Substitutions in a minibinder against a Mesorhizobium DUF4189 protein

The target is a DUF4189 domain-containing protein from Mesorhizobium.

Target sequence: MTPRHVKSTIASILAGFLVFTAPGIGTAESLAGSKGETRFYPYLPKNPKDPCTMAYKAYVAAGGHSAYASTPYSRVRSLYIICGSRLNAPSQQAAEELALKSCQATRNSYKVTTGGGCEIAASK

Starting minibinder sequence: SDEEVEAAIQRYWDIMAEAADLIEEVEAQGGRPASRAQKRRARRLIRKLERIERELRRVANADYARQVRRLLRDSREAKSRLRALLQ

Structure prediction before any mutation:
Amino acid sequence: MTPRHVKSTIASILAGFLVFTAPGIGTAESLAGSKGETRFYPYLPKNPKDPCTMAYKAYVAAGGHSAYASTPYSRVRSLYIICGSRLNAPSQQAAEELALKSCQATRNSYKVTTGGGCEIAASK
Amino acid sequence: SDEEVEAAIQRYWDIMAEAADLIEEVEAQGGRPASRAQKRRARRLIRKLERIERELRRVANADYARQVRRLLRDSREAKSRLRALLQ
């Protein structure tokens, strides 16, 4: 594994769990393509292969209840963004709880300074 | 519209990235003061921040109000750090 330095200004760290396929039982409505309830617009590094950018795109694409959590972006206080997600959970609330846990666990594993704690950026 | 607010936030982050790069560049100089060119960049960035602050206030809606307040706070801190380079 090659050592990674911070590319220009941002390092992104993804914490994620395996995606569960949500059954469409009794419901015809899919959340695929929906940005859901947005509480803040997350910073998404421009590299399309960045783990946090990919995780957010997967959140938007997911058909079931899903959530995306991130630390706030602040170039004044931090060079790092940590994110986490949960796709296709049993409910919006469950998705949020698991996405926060994922983000917080990653934040605890990487002893880096971020612009704040993990928060839900969007959920559906 | 949400797209208008999101576009302004993206422009804000581009300006903040440039500001952060300049601050890091001067800090990497080991106590040497900012050069004349770096001071010109700092003044330009302060003006850009002031313009984007006005735009963010103009386009903010209820859904983004909390985030815009955070961005304006961070912008004030960035301007303070940029002004410090002019000393």

All structures and binding effects described here are computed rather than measured, and may be mistaken.

If we introduce I9→Y into the starting binder, the prediction is looser binding. I9 sits in the binder's first helix and rests against target Y41. With tyrosine in its place, the binder cannot be positioned reliably on the target, so the new contacts are unknown. One possibility is that the aromatic ring needs more room than the site offers. The starting sequence remains the best design so far.

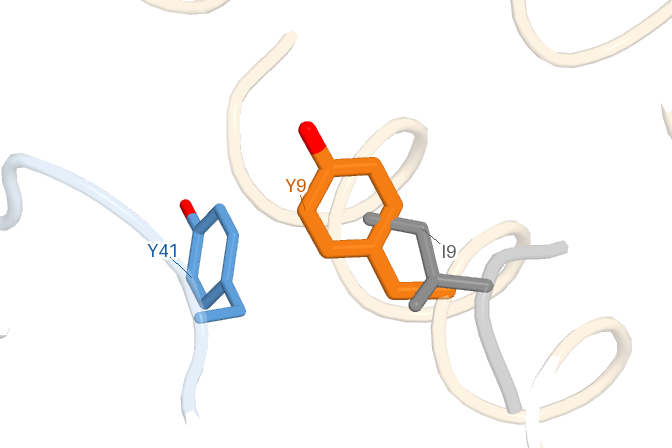
Binder I9→Y beside target Y41, with the old side chain in gray, the new one in orange and the target in blue. These views use one predicted model apiece and draw its polar contacts as dashes; the text follows the consensus of the predictions, so the two can differ.

W13→L may render the binder far less potent at binding the target, in the model, than the best design so far. Also in the first helix, W13 spreads its indole ring across target Y41, P42, Y43 and Y73. The leucine design yields no dependable bound arrangement. A smaller aliphatic group probably cannot cover this broad, ring-rich surface, and tryptophan is retained.

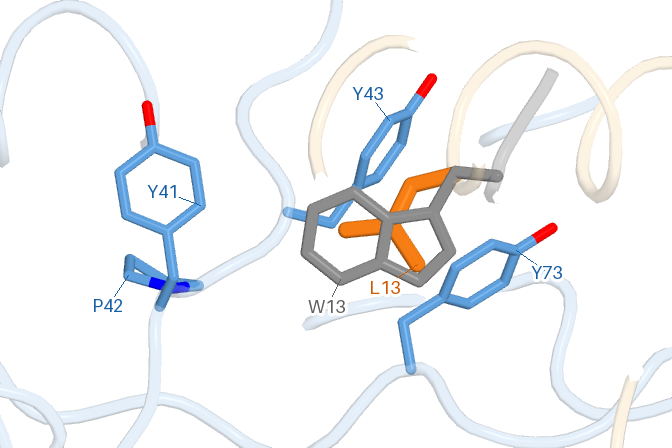
Binder W13→L among target Y41, P42, Y43 and Y73.

Relative to the best design so far, I9→V makes the predicted interaction neither appreciably stronger nor weaker. Valine is one carbon smaller and only grazes target Y41, which also loses its packing against binder Q67. However, binder V5 now lies against that tyrosine, while binder Y64 and D2 form hydrogen bonds with it, the latter through backbone. These gains may offset the losses, and the substitution is not carried forward.

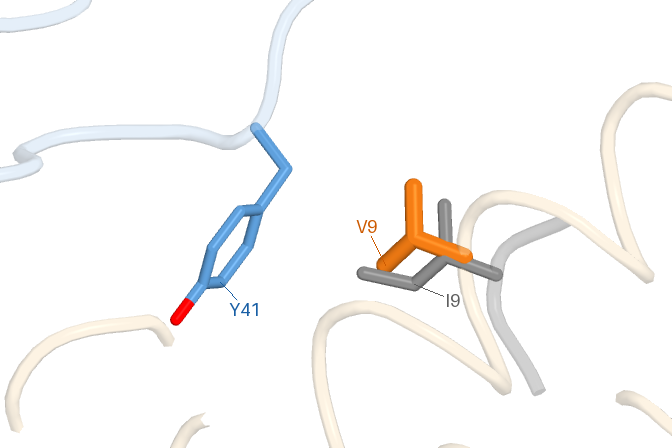
Binder I9→V next to target Y41.

If the binder takes on Q10→E, its engagement with the target is expected to be greatly enhanced. At this first-helix position, glutamine and glutamate both lie against target Y41 and form a hydrogen bond with it, so the contacts alone do not explain the gain. The two are nearly identical in shape, but a charged carboxylate may accept a stronger hydrogen bond from a tyrosine hydroxyl than a neutral amide does. This becomes the best design so far.

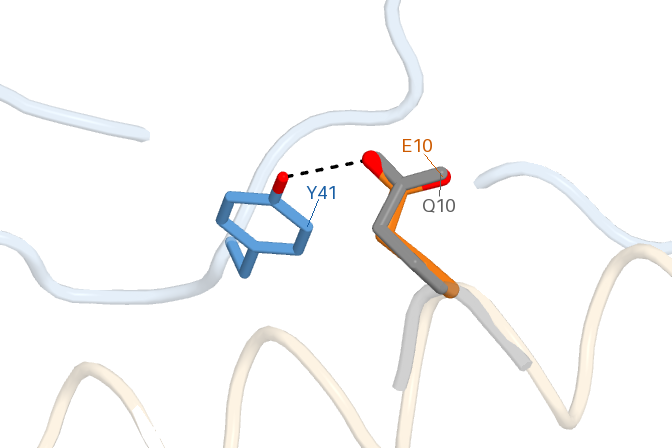
Binder Q10→E next to target Y41.

Our calculations indicate that E6→L, added to the design carrying E10, disfavors complex formation. Both side chains reach from the first helix to rest on target Y41, leaving no obvious structural cause. The lost negative charge may matter, since binder E6 pairs with target K35 in some designs, although not in the best design so far. Glutamate stays.

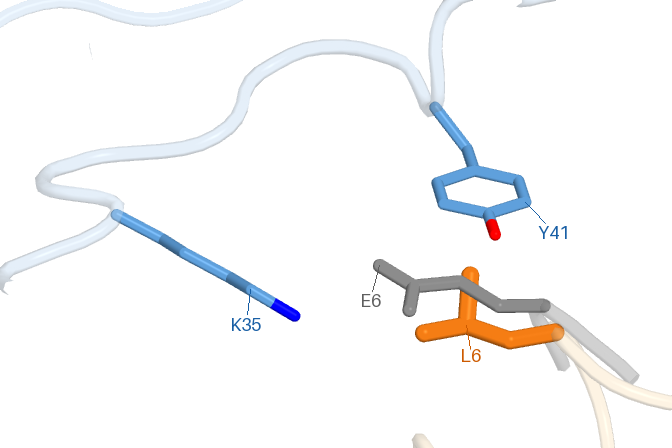
Binder E6→L with target K35 and Y41.

If we introduce D74→Q in the binder's third helix, we see looser binding in the model. The aspartate forms a hydrogen bond with target S74 and a salt bridge with target R77, whereas glutamine merely brushes target Y73 and S74. Elsewhere, binder E6 gains a salt bridge to target K35, binder D14 loses one to target K46, and binder R73 is no longer near the like charge of target R77. Losing the charge pair at position 74 plausibly outweighs any compensation, and D74 is kept.

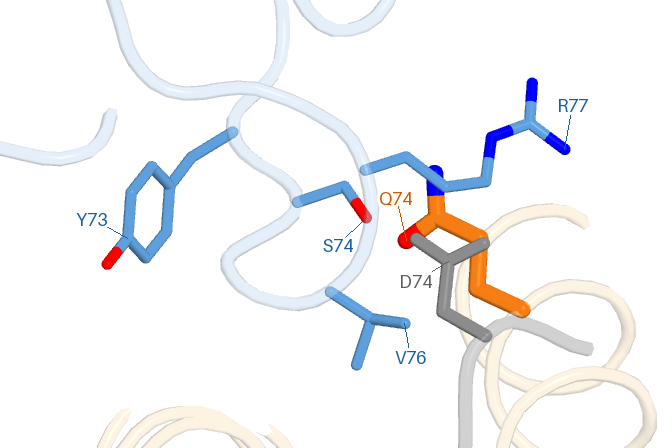
Binder D74→Q with target Y73, S74, V76 and R77.

W13→Q is predicted to leave the binder less potent at binding than the best design so far. Glutamine still lies against target Y43 and Y73 but gives up the tryptophan's contacts with target Y41 and P42. Together with the leucine result, this suggests that the breadth of the indole is what suits the site, since neither a smaller polar group nor a smaller nonpolar one replaces it. The substitution is set aside.

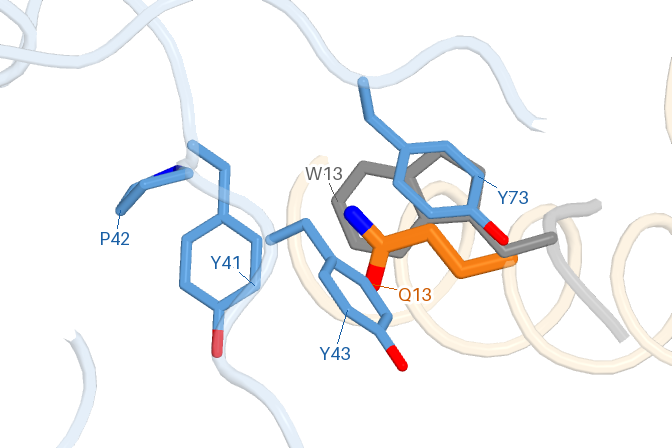
Binder W13→Q among target Y41, P42, Y43 and Y73.

Relative to the best design so far, E10→I makes the computed interaction much weaker. Isoleucine remains in contact with target Y41, but its hydrocarbon side chain cannot reproduce the glutamate's hydrogen bond. Binder M16 also loses contact with target V76. Nonpolar contact alone appears insufficient at position 10, and E10 is retained.

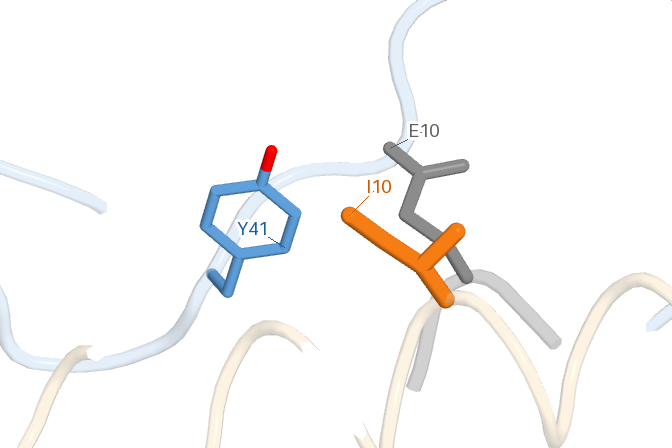
Binder E10→I beside target Y41.

If the binder takes on Q67→R, its predicted engagement with the target is severely impaired. From the third helix, Q67 fits against target F40 and Y41 and forms a hydrogen bond with the backbone of the latter. No trustworthy placement emerges for the arginine design. The longer, charged side chain may be unable to satisfy the same close geometry, and glutamine stays.

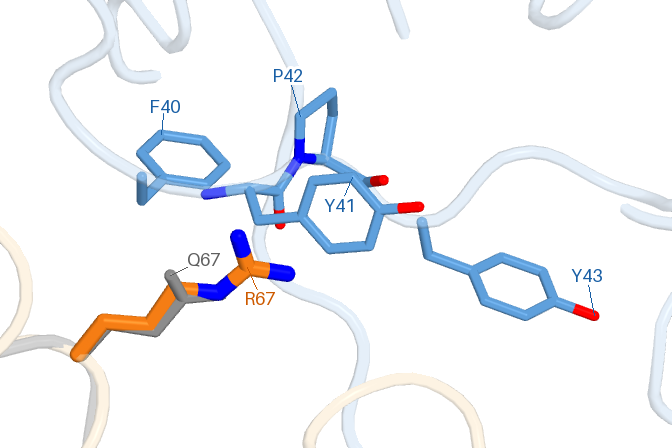
Binder Q67→R, laid onto the earlier design's pose, with target F40, Y41, P42 and Y43.

Our calculations indicate that I9→F disfavors complex formation. Phenylalanine rests against target Y41 as isoleucine does, and binder E6 even gains a salt bridge to target K35, so the contacts do not account for the decline. Because both aromatic replacements fare worse while valine is tolerated, position 9 seems to suit a compact aliphatic side chain. Isoleucine is kept.

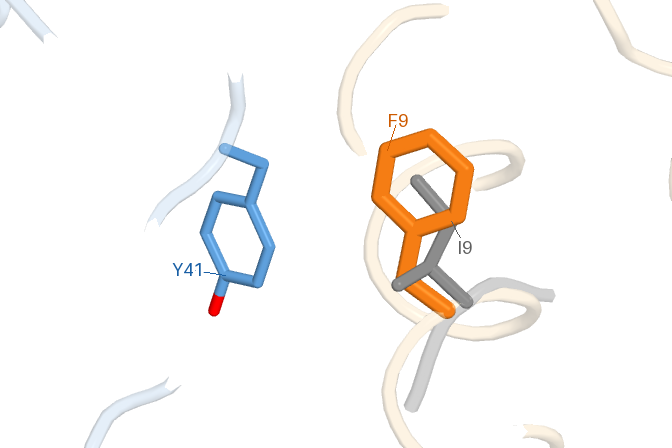
Binder I9→F beside target Y41.

If we introduce E10→V, we can expect looser binding than with the best design so far. The short valine side chain hardly reaches target Y41 and offers it no hydrogen bond. This again points to the value of a polar partner for that tyrosine, although the contacts do not show why valine costs less than isoleucine. The design is not taken further.

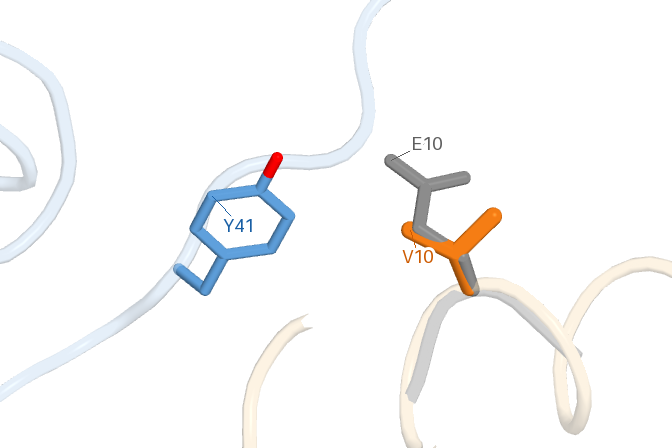
Binder E10→V beside target Y41, with the old binder laid onto the new pose.

E10→F is predicted to render the binder far less potent at binding than the best design so far. An aromatic ring could in principle stack on target Y41, but here phenylalanine finds no lasting contact with the target. Both the glutamate's packing and its hydrogen bond disappear, and a new salt bridge between binder E6 and target K35 apparently cannot make up for them. E10 remains.

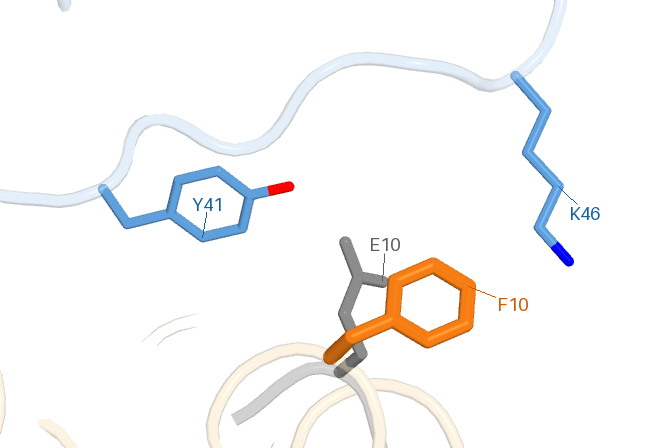
Binder E10→F with target Y41 and K46.

Relative to the best design so far, M16→D makes the modelled interaction stronger. Methionine, in the first helix, makes a nonpolar contact with target V76. Aspartate instead lies against target R75 and forms hydrogen bonds with the backbone of target R75 and V76. Binder A20 gains contact with target V76 and binder Y64 with target F40, while binder D74 loses its hydrogen bond to target S74. Loops often expose backbone NH groups, and a short carboxylate is well suited to accept their hydrogen bonds, which probably underlies the gain. The best design so far now carries Q10→E + M16→D.

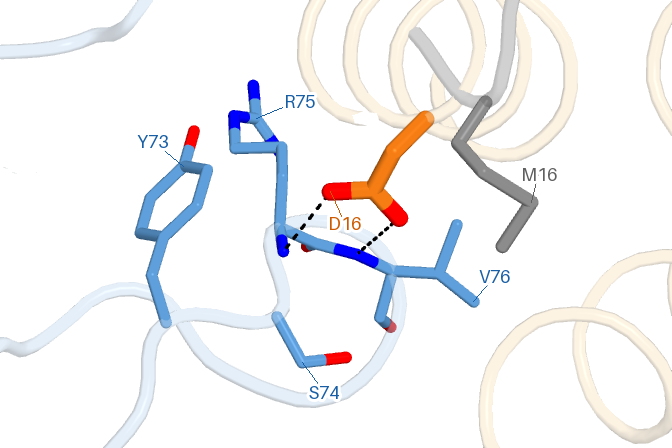
Binder M16→D with target Y73, S74, R75 and V76.

If the binder takes on D63→R, its engagement with the target is predicted to be enhanced. This position lies in a binder loop, where aspartate makes only glancing contact with target R39. Arginine lies along target T38 and forms a hydrogen bond with its backbone, and neighboring binder Y64 also comes to rest on T38. The likely advantage is a long side chain that can donate a hydrogen bond to a backbone carbonyl. This substitution joins the other two in the best design so far.

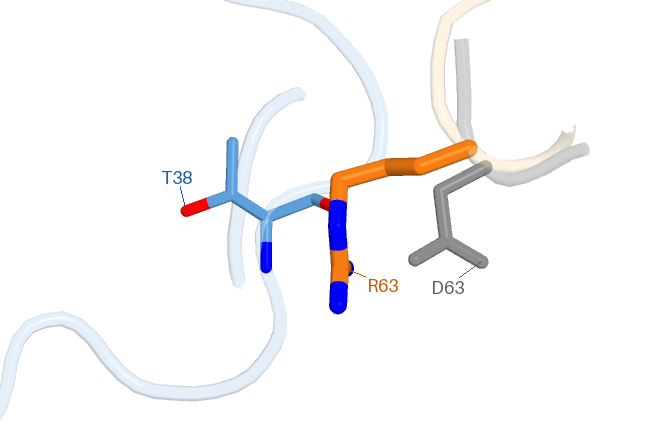
Binder D63→R beside target T38.

Our calculations indicate that A20→L is essentially neutral toward complex formation. Alanine and leucine both contact target R75 and V76 from the first helix. With leucine, binder D21 reaches target K7, and binder D74 meets target V76 and regains its hydrogen bond to target S74, while binder A78 loses contact with V76. The extra bulk seems to rearrange contacts without a net benefit, so alanine is retained.

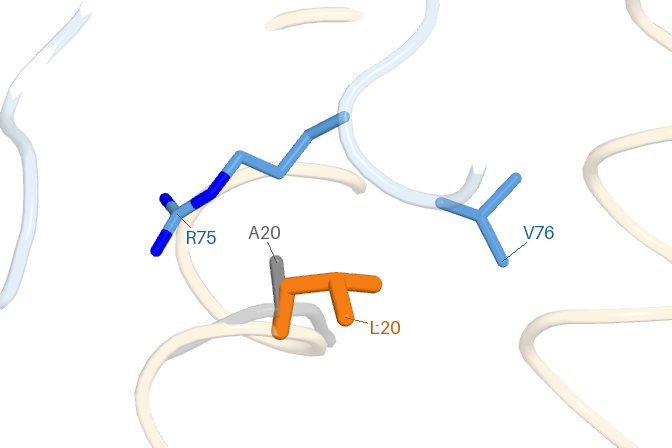
Binder A20→L with target R75 and V76.

If we introduce D21→Y, predicted binding holds roughly steady. The first-helix aspartate forms a salt bridge with target R75, whereas tyrosine lies against the same arginine and forms a hydrogen bond with it. Aromatic rings often associate with arginine side chains, and here that arrangement may be worth about as much as the charge pair. The best design so far is unchanged.

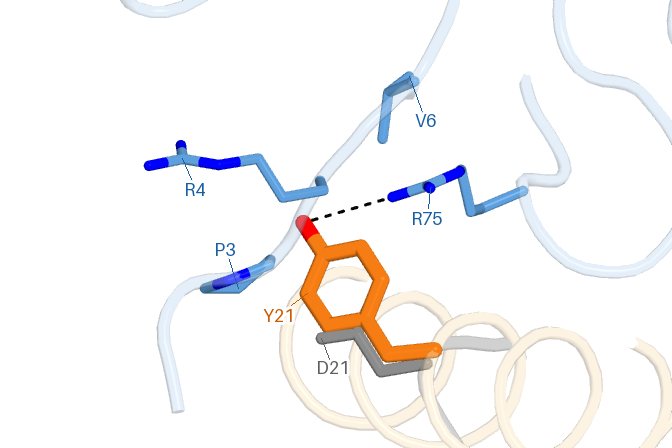
Binder D21→Y with target P3, R4, V6 and R75.

D21→E is expected to leave the binder about as potent at binding as the best design so far. Glutamate keeps the negative charge but only skims target R75, and the salt bridge is lost. That bridge therefore seems to contribute little, perhaps because binder D16 and E24 already place negative charge near the same arginine. D21 is kept.

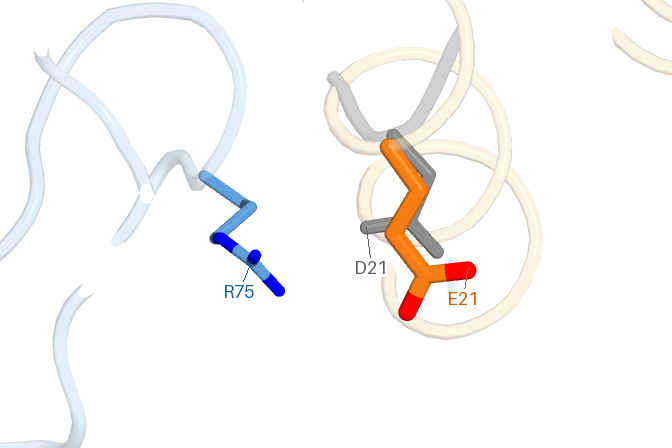
Binder D21→E beside target R75.

Relative to the best design so far, E24→P leaves the computed interaction at about the same strength. Proline removes the salt bridge from this first-helix position to target R75 and makes no persistent target contact of its own, while binder D14 gains a salt bridge to target K46. The original pair may be dispensable, or the new one may compensate. Proline generally destabilizes helices, so its tolerance here should not be generalized, and it is not carried forward.

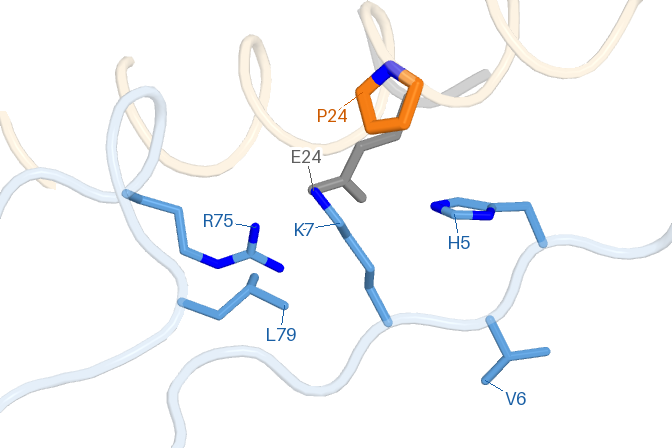
Binder E24→P with target H5, V6, K7, R75 and L79.

The best design overall carries Q10→E + M16→D + D63→R. It is predicted to bind far better than the starting design, and its interface is modelled with confidence.

Final minibinder sequence: SDEEVEAAIERYWDIDAEAADLIEEVEAQGGRPASRAQKRRARRLIRKLERIERELRRVANARYARQVRRLLRDSREAKSRLRALLQ

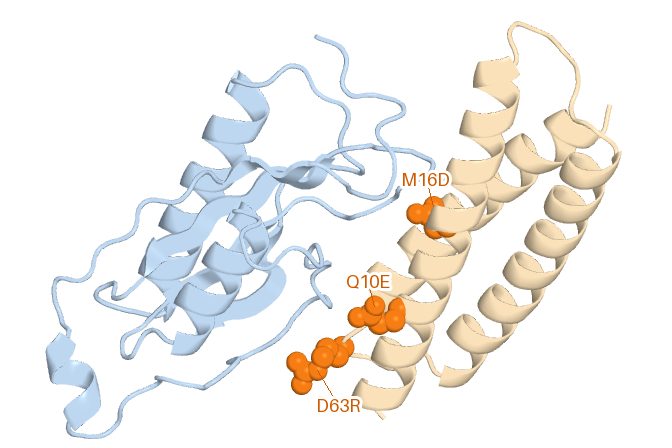
The whole final complex, with the target in pale blue, the binder in pale orange and the side chains of Q10→E + M16→D + D63→R as orange spheres.

Taken together, the predictions favor a binder that engages two target loop segments, T38 to Y43 and P72 to R77. Around target Y41, they call for a broad tryptophan at binder position 13, a compact isoleucine or valine at 9, and glutamate at both 6 and 10. Position 10 is especially sensitive, and appears to need a charged hydrogen-bond acceptor. The predictions also favor side chains that form hydrogen bonds with the target's backbone: binder D16 with target R75 and V76, binder R63 with target T38, and binder Q67 with target Y41.

Charge pairs appear unequal in value. Aspartate is favored at binder position 74, opposite target R77, whereas the salt bridges from binder D21 and E24 to target R75 can each be lost with little predicted effect. Binder R66 and R70 pair with target E119, but no substitution tests their contribution. The changes the predictions disfavor are aromatic rings at binder position 9, nonpolar side chains at 6 or 10, smaller side chains at 13, arginine at 67 and neutral glutamine at 74. Added bulk at 20 or 21 brings no expected gain, and the computed improvements all come from polar side chains placed where the target's loops offer a hydrogen-bonding partner.